The target was a bacterial CASTOR ACT domain-containing protein, possibly just one domain of it: MPLMNEISPALRKTINSSPFVLHPQRYTILQVQKCSNPQPHFLVTHEAEEVTVITTEKQRGLLQSDILQEQAWFQLIEFKMSTPFETPGFLAAIASKLASRHLNILLVSTFSKDWLLLKEENLEAGLSGLHELGFQAVSS

The starting design was a 94-residue minibinder: SKSSKGEKPPVFVIKVPKPSPKLQKEAEKVMKEIAKVVKQVAKRQGKKILPAKKFKTKKELKKYLKENNLDTEYLDDDDDDDYEYLLGPIMIDN

This is the structural model for those sequences.
């Protein structure tokens, strides 16, 4: 069983060396008809049946006529120096803590980083949970 | 998510080692950035805010949290005065 209630020494070290940045912009998650220019957007996925875009409130306007469905609003947290391919249980620890506070979250792993989206009404509860796990906030 | 009367608002805290003027300045910058976002969220949600506050000891922080009926559950009970504490602003239902 993974360490659901305990954090291993290796995972503790990774948490201590993976500070996070709270991004100031509001984010939205869109289902769109098309996205011909992905550059301004945080994430674009081309799936068999849909195109999903995660982007800022400001950049949403570039897609407005193409929006089919929307889930808004979120705050984006960036875990710096996280290593999603090297430390088992990193995402599980975050997800389990935030689930214990009854928070719906989205976790996104990119090549060098892990990212967390929190509904804006849950921002303080999410920050509190990250602090309890031992994550440090840093400035951007 | 579901904030009801009777539930204590969540809190978050940044610990700063003593004496560390450079780390204190950095932590204050971080807290200012976080507080700006929290204030914008509170405004959009129609909520009041208890402002961010600094405490020189964990005892002072716990006392403040208790006096304001805020959750202290995840703060450990150690009497460690090697740190100062920056408490983030707290959104409160009207």

The site on the target combined a helix carrying E124, L127, S128 and H131, a nearby patch around L22, P24, R26 and E120, and the tail from A137 to S140. The binder met it mainly with its first helix and first strand. All structures and binding outcomes here were computed, not measured. Each trial edited the best binder so far, called the working design, and was compared with it.

Trial 1 made R44L in the binder's first helix, where arginine formed a salt bridge with target E120 and lay against the like-charged R26. The edit was predicted to be very harmful. No reliable binding pose emerged, suggesting that the salt bridge mattered more than any repulsion from R26.

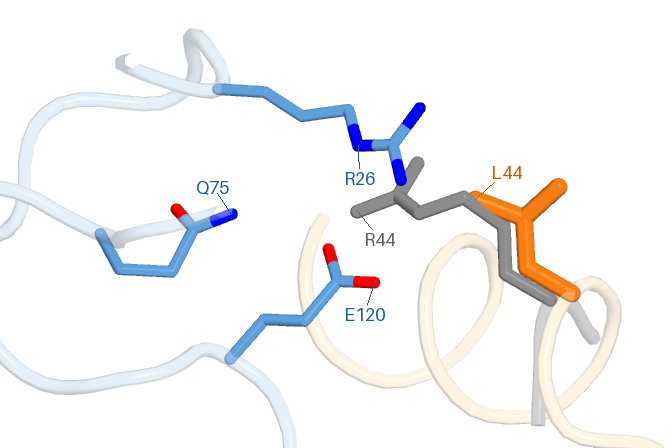
R44L near target R26, Q75 and E120, with the variant overlaid on the earlier pose, the old side chain gray, the new one orange and target residues blue. Only one of the repeated predictions is pictured each time, with dashes for its possible hydrogen bonds; the description keeps to bonds found in a majority of the models.

Trial 2 made V30T in the same helix, where valine rested against target A137, V138 and S139. This was computed to be favorable and entered the working design. Threonine kept those contacts and hydrogen-bonded to the S139 backbone, while binder E33 gained a hydrogen bond to S140. Similar to valine in shape but bearing a hydroxyl, threonine probably suited the tail's exposed backbone.

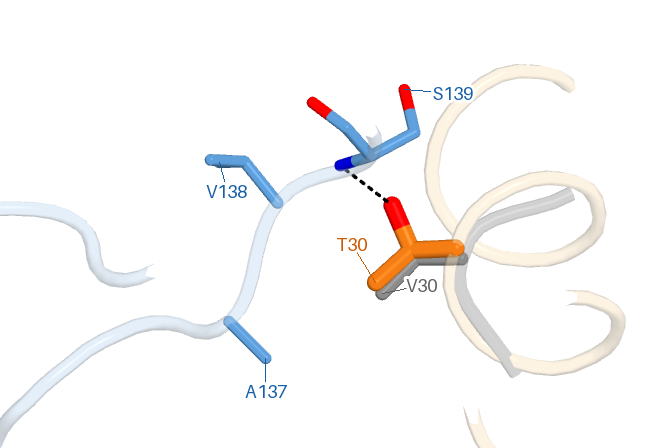
V30T beside target A137, V138 and S139.

Trial 3 combined V13Q/I34Q. In the first strand, V13 made a backbone hydrogen bond to target H131, while the helical I34 touched target L22. The pair was predicted to be very harmful, leaving no dependable pose. A polar amide may have fitted poorly against leucine, though either edit could have been responsible.

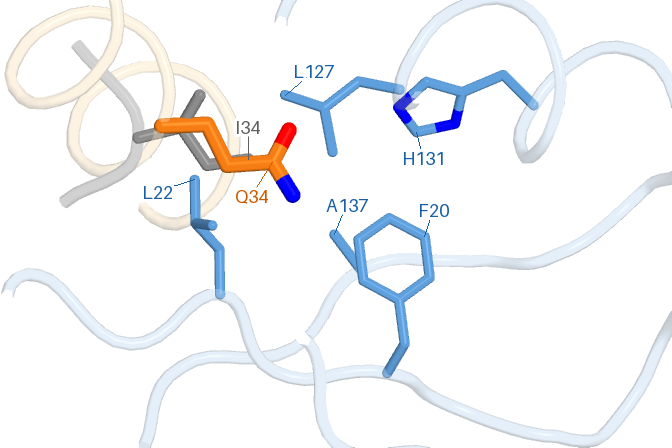
I34Q among target F20, L22, L127, H131 and A137.

Trial 4 tried T30S/D93Y, changing the threonine on the target's tail and a loop aspartate without lasting target contact. The result was computed to be unfavorable. Serine hydrogen-bonded to the A137 and V138 backbones instead of S139 and no longer packed against A137, while Y93 stayed off the target. The missing methyl group was a plausible cause, but was not tested alone.

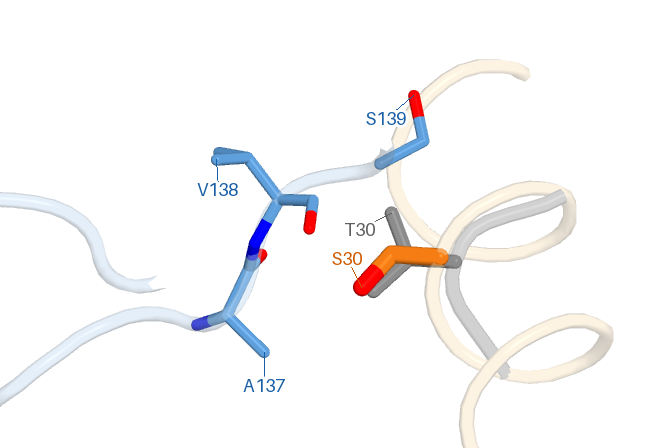
T30S beside target A137, V138 and S139.

Trial 5 paired V11T/V38I. The loop residue V11 made a backbone hydrogen bond to target S128, and the helical V38 leaned on target E124. Together the edits were predicted to be helpful, and both joined the working design. Each position kept its contact, while binder F12 reached target F20 and binder V37 reached Q75 and L123. The larger isoleucine may have improved the packing, but the credit belonged to the pair.

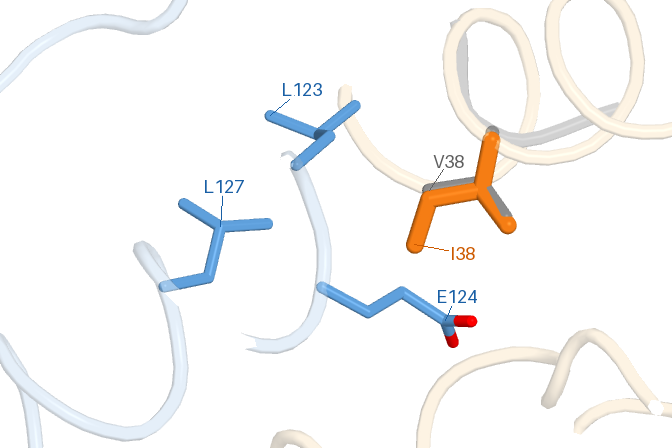
V38I near target L123, E124 and L127.

Trial 6 made Q40R at a helix position that only grazed target P24. It was computed to be strongly unfavorable. The new arginine formed a salt bridge with target E120 but also pressed against R26. With binder R44 already there, it probably crowded too much positive charge together, so an added salt bridge was no guarantee of improvement.

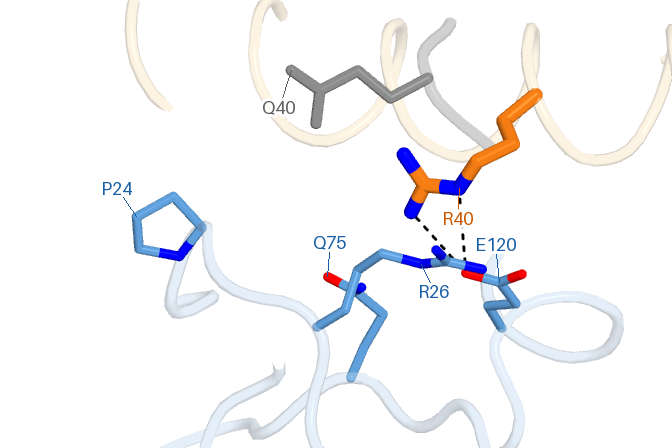
Q40R near target P24, R26, Q75 and E120.

Trial 7 introduced F12L/K29Y. The strand residue F12 nestled against target F20, L127 and H131, and the helical K29 touched target S139. The prediction was that these edits were very harmful. Leucine retained only H131, and although tyrosine still touched S139, binder E33 lost its hold on S139 and S140. Poorer filling of the hydrophobic patch, a disturbed tail, or both could have explained the decline.

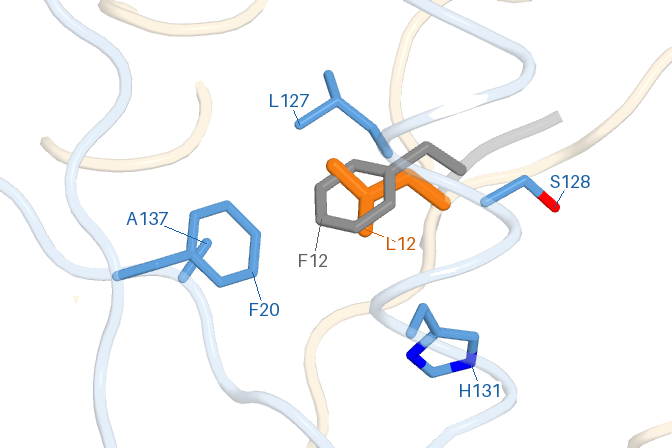
F12L among target F20, L127, S128, H131 and A137.

Trial 8 made S1A/E33S. The binder's first residue had no stable target contact, whereas E33 lay against target S139 and hydrogen-bonded to S140, including its backbone. The combination was computed to be unfavorable. S33 merely brushed S139, binder T30 lost its packing there, and A1 made no lasting contact. Serine was probably too short to do glutamate's job.

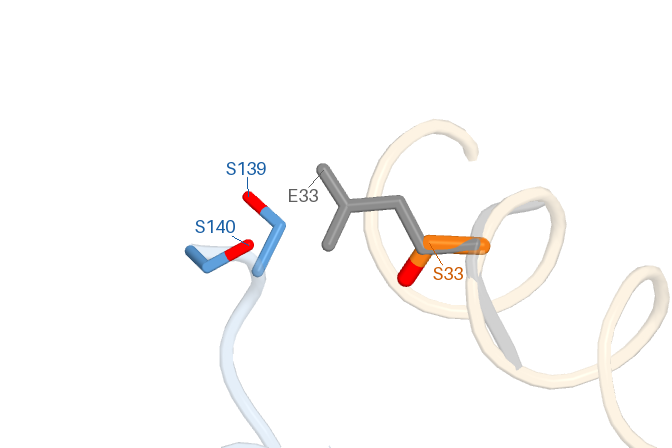
E33S beside target S139 and S140.

Trial 9 tested F12W/V41T, replacing the ring against target F20, L127 and H131 and a helical valine against target E120. This was predicted to be harmless but no improvement, so the working design stood. Tryptophan kept L127 and traded F20 and H131 for E124 and S128, while threonine still touched E120. Binder V37 lost target L123, and binder Q45 lost target E121. A large aromatic ring apparently could find compensating contacts here.

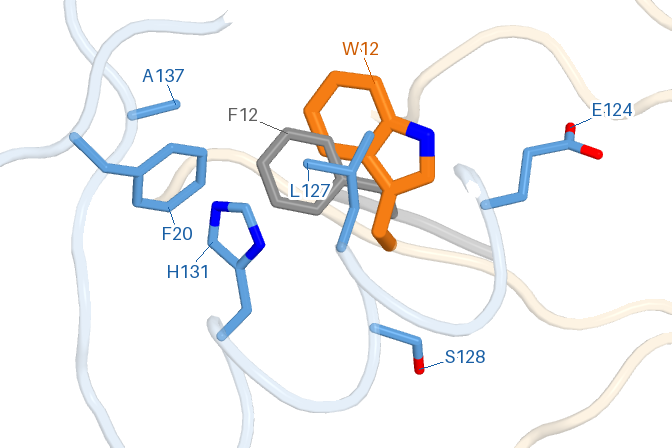
F12W among target F20, E124, L127, S128, H131 and A137.

Trial 10 changed the first strand with V13S/K15Q. V13 sat against target H131, and K15 had no persistent partner on the target. The edits were computed to be strongly unfavorable, and the binder had no credible pose. Valine favors strand structure, so replacing it may have loosened this segment, although here, as in trial 3, a second edit clouded the reading.

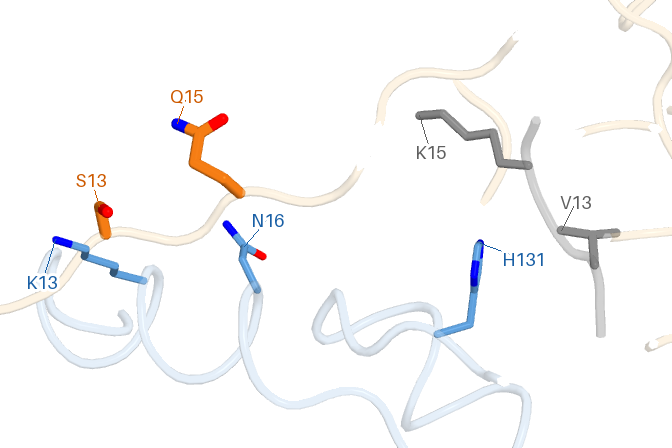
V13S/K15Q near target K13, N16 and H131, with the variant overlaid on the earlier pose.

Trial 11 made M91K in the binder's fifth strand, where methionine lay against target E124 and held it through a backbone hydrogen bond. The edit was predicted to be harmful. Lysine formed a salt bridge with E124, but the backbone bond disappeared, as did binder F12's contact with F20 and binder Y74's with H131. An exposed charge pair probably could not repay those losses.

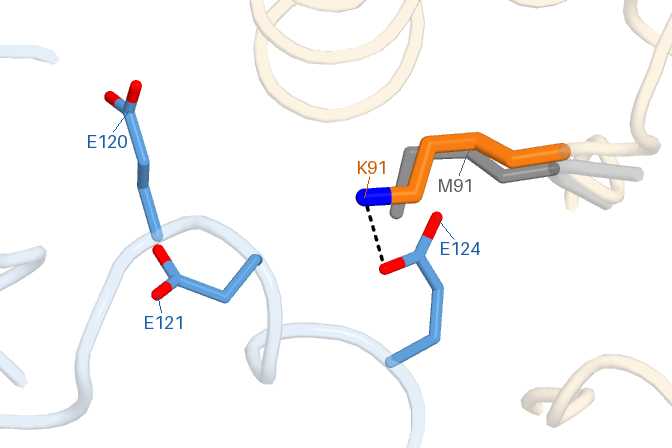
M91K near target E120, E121 and E124.

Trial 12 made V37H at a helix position surrounded by target L22, P24, Q75 and L123. Histidine was computed to be strongly unfavorable. It kept only L22 and P24, and binder Y74 again lost target H131. The bulkier, more polar ring likely fitted badly in a largely hydrophobic recess that suited valine.

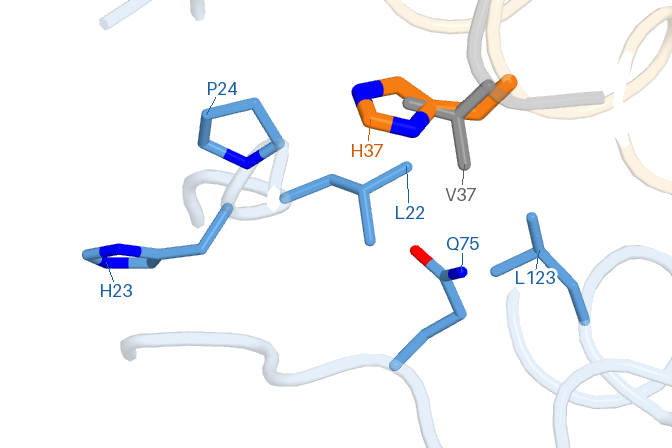
V37H among target L22, H23, P24, Q75 and L123.

Trial 13 combined T72D/I90V. T72 lay in a loop without steady target contact, and I90, in the fifth strand, just skimmed target E124. The pair was predicted to be helpful and was carried into the working design. Neither position changed its contacts, but binder D71 gained a salt bridge with target R101, while binder V37 lost L123. Extra negative charge may have drawn the loop toward R101, though any benefit seemed indirect and neither edit was isolated.

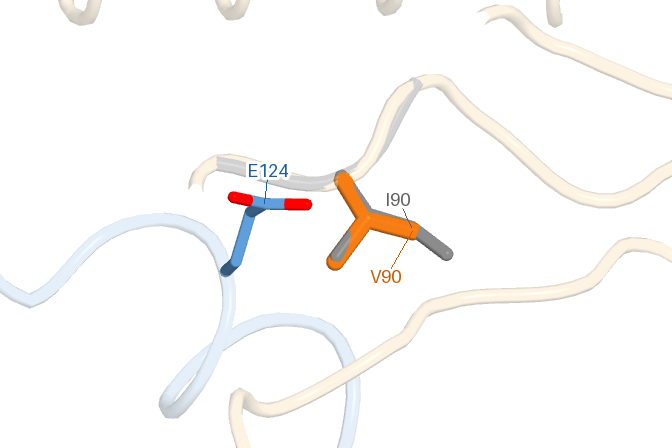
I90V near target E124.

Trial 14 tried Q40E/E84Q, altering the glutamine that grazed target P24 and a fourth-strand glutamate without lasting target contact. These edits were predicted to be harmless, with no clear gain, and were not kept. E40 still only skirted P24, and Q84 stayed off the target. The trouble in trial 6 thus seemed to come from arginine's charge or reach, rather than from losing glutamine.

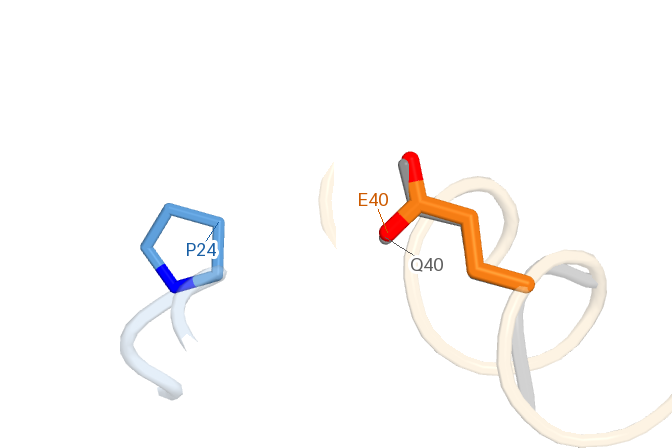
Q40E near target P24.

Trial 15 made T30S/I38M, changing the threonine on target A137, V138 and S139 and the isoleucine on target E124. The outcome was computed to be strongly unfavorable. Serine lost the A137 contact and made no hydrogen bond to the tail. Methionine still touched E124, but binder F12 lost F20 and binder D71 lost R101. Both helix positions may have preferred a rigid, beta-branched side chain, though their effects could not be separated.

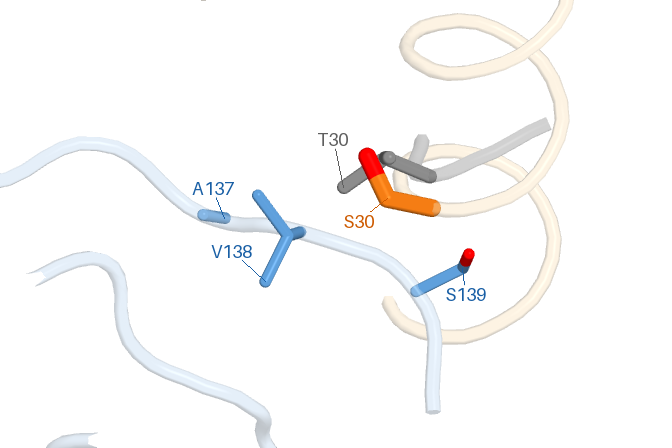
T30S next to target A137, V138 and S139.

Trial 16 paired R44Q/M91Q, replacing the arginine that bridged to target E120 beside R26 and the methionine on target E124. This was predicted to be very harmful. Q44 still touched R26 but lost the salt bridge. Q91 kept methionine's interactions and added a hydrogen bond to E124, while binder V13 stopped packing against H131. Together with trial 1, this pointed to the lost E120 bridge as the likelier cause.

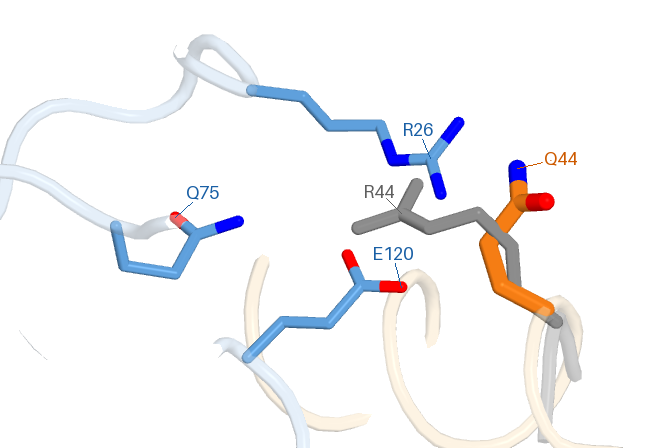
R44Q near target R26, Q75 and E120.

The best design overall came from trial 13 and carried V11T/V30T/V38I/T72D/I90V. It was predicted to bind far better than the starting design, with a confidently modelled interface: SKSSKGEKPPTFVIKVPKPSPKLQKEAEKTMKEIAKVIKQVAKRQGKKILPAKKFKTKKELKKYLKENNLDDEYLDDDDDDDYEYLLGPVMIDN

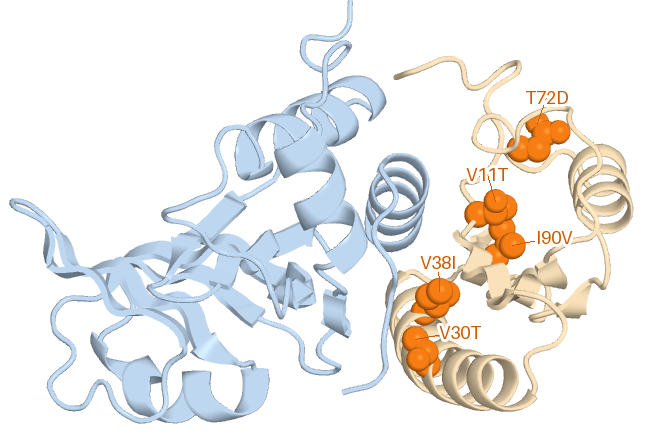
The final complex, with the target pale blue, the binder pale orange and the side chains that differ from the start shown as orange spheres.

For this target, the predictions favored a binder helix with threonine at 30 and glutamate at 33 to hydrogen-bond to the target's tail, compact hydrophobic residues at 34 and 37 against L22 and P24, and arginine at 44 to pair with E120. Away from that helix, they favored an aromatic ring at binder position 12 against L127, valine at 13 beside H131, and methionine at 91 with its backbone bond to E124. The best design also had isoleucine at 38 and an acidic loop reaching target R101. These features, like the preferences at 12, 13, 33 and 34, rested only on paired edits.

The predictions argued against removing the binder's charge at 44, adding an arginine at 40 near target R26, or placing histidine at 37 or lysine at 91. With less certainty, they also disfavored shortening 30 or 33 to serine and putting polar side chains at 13 or 34.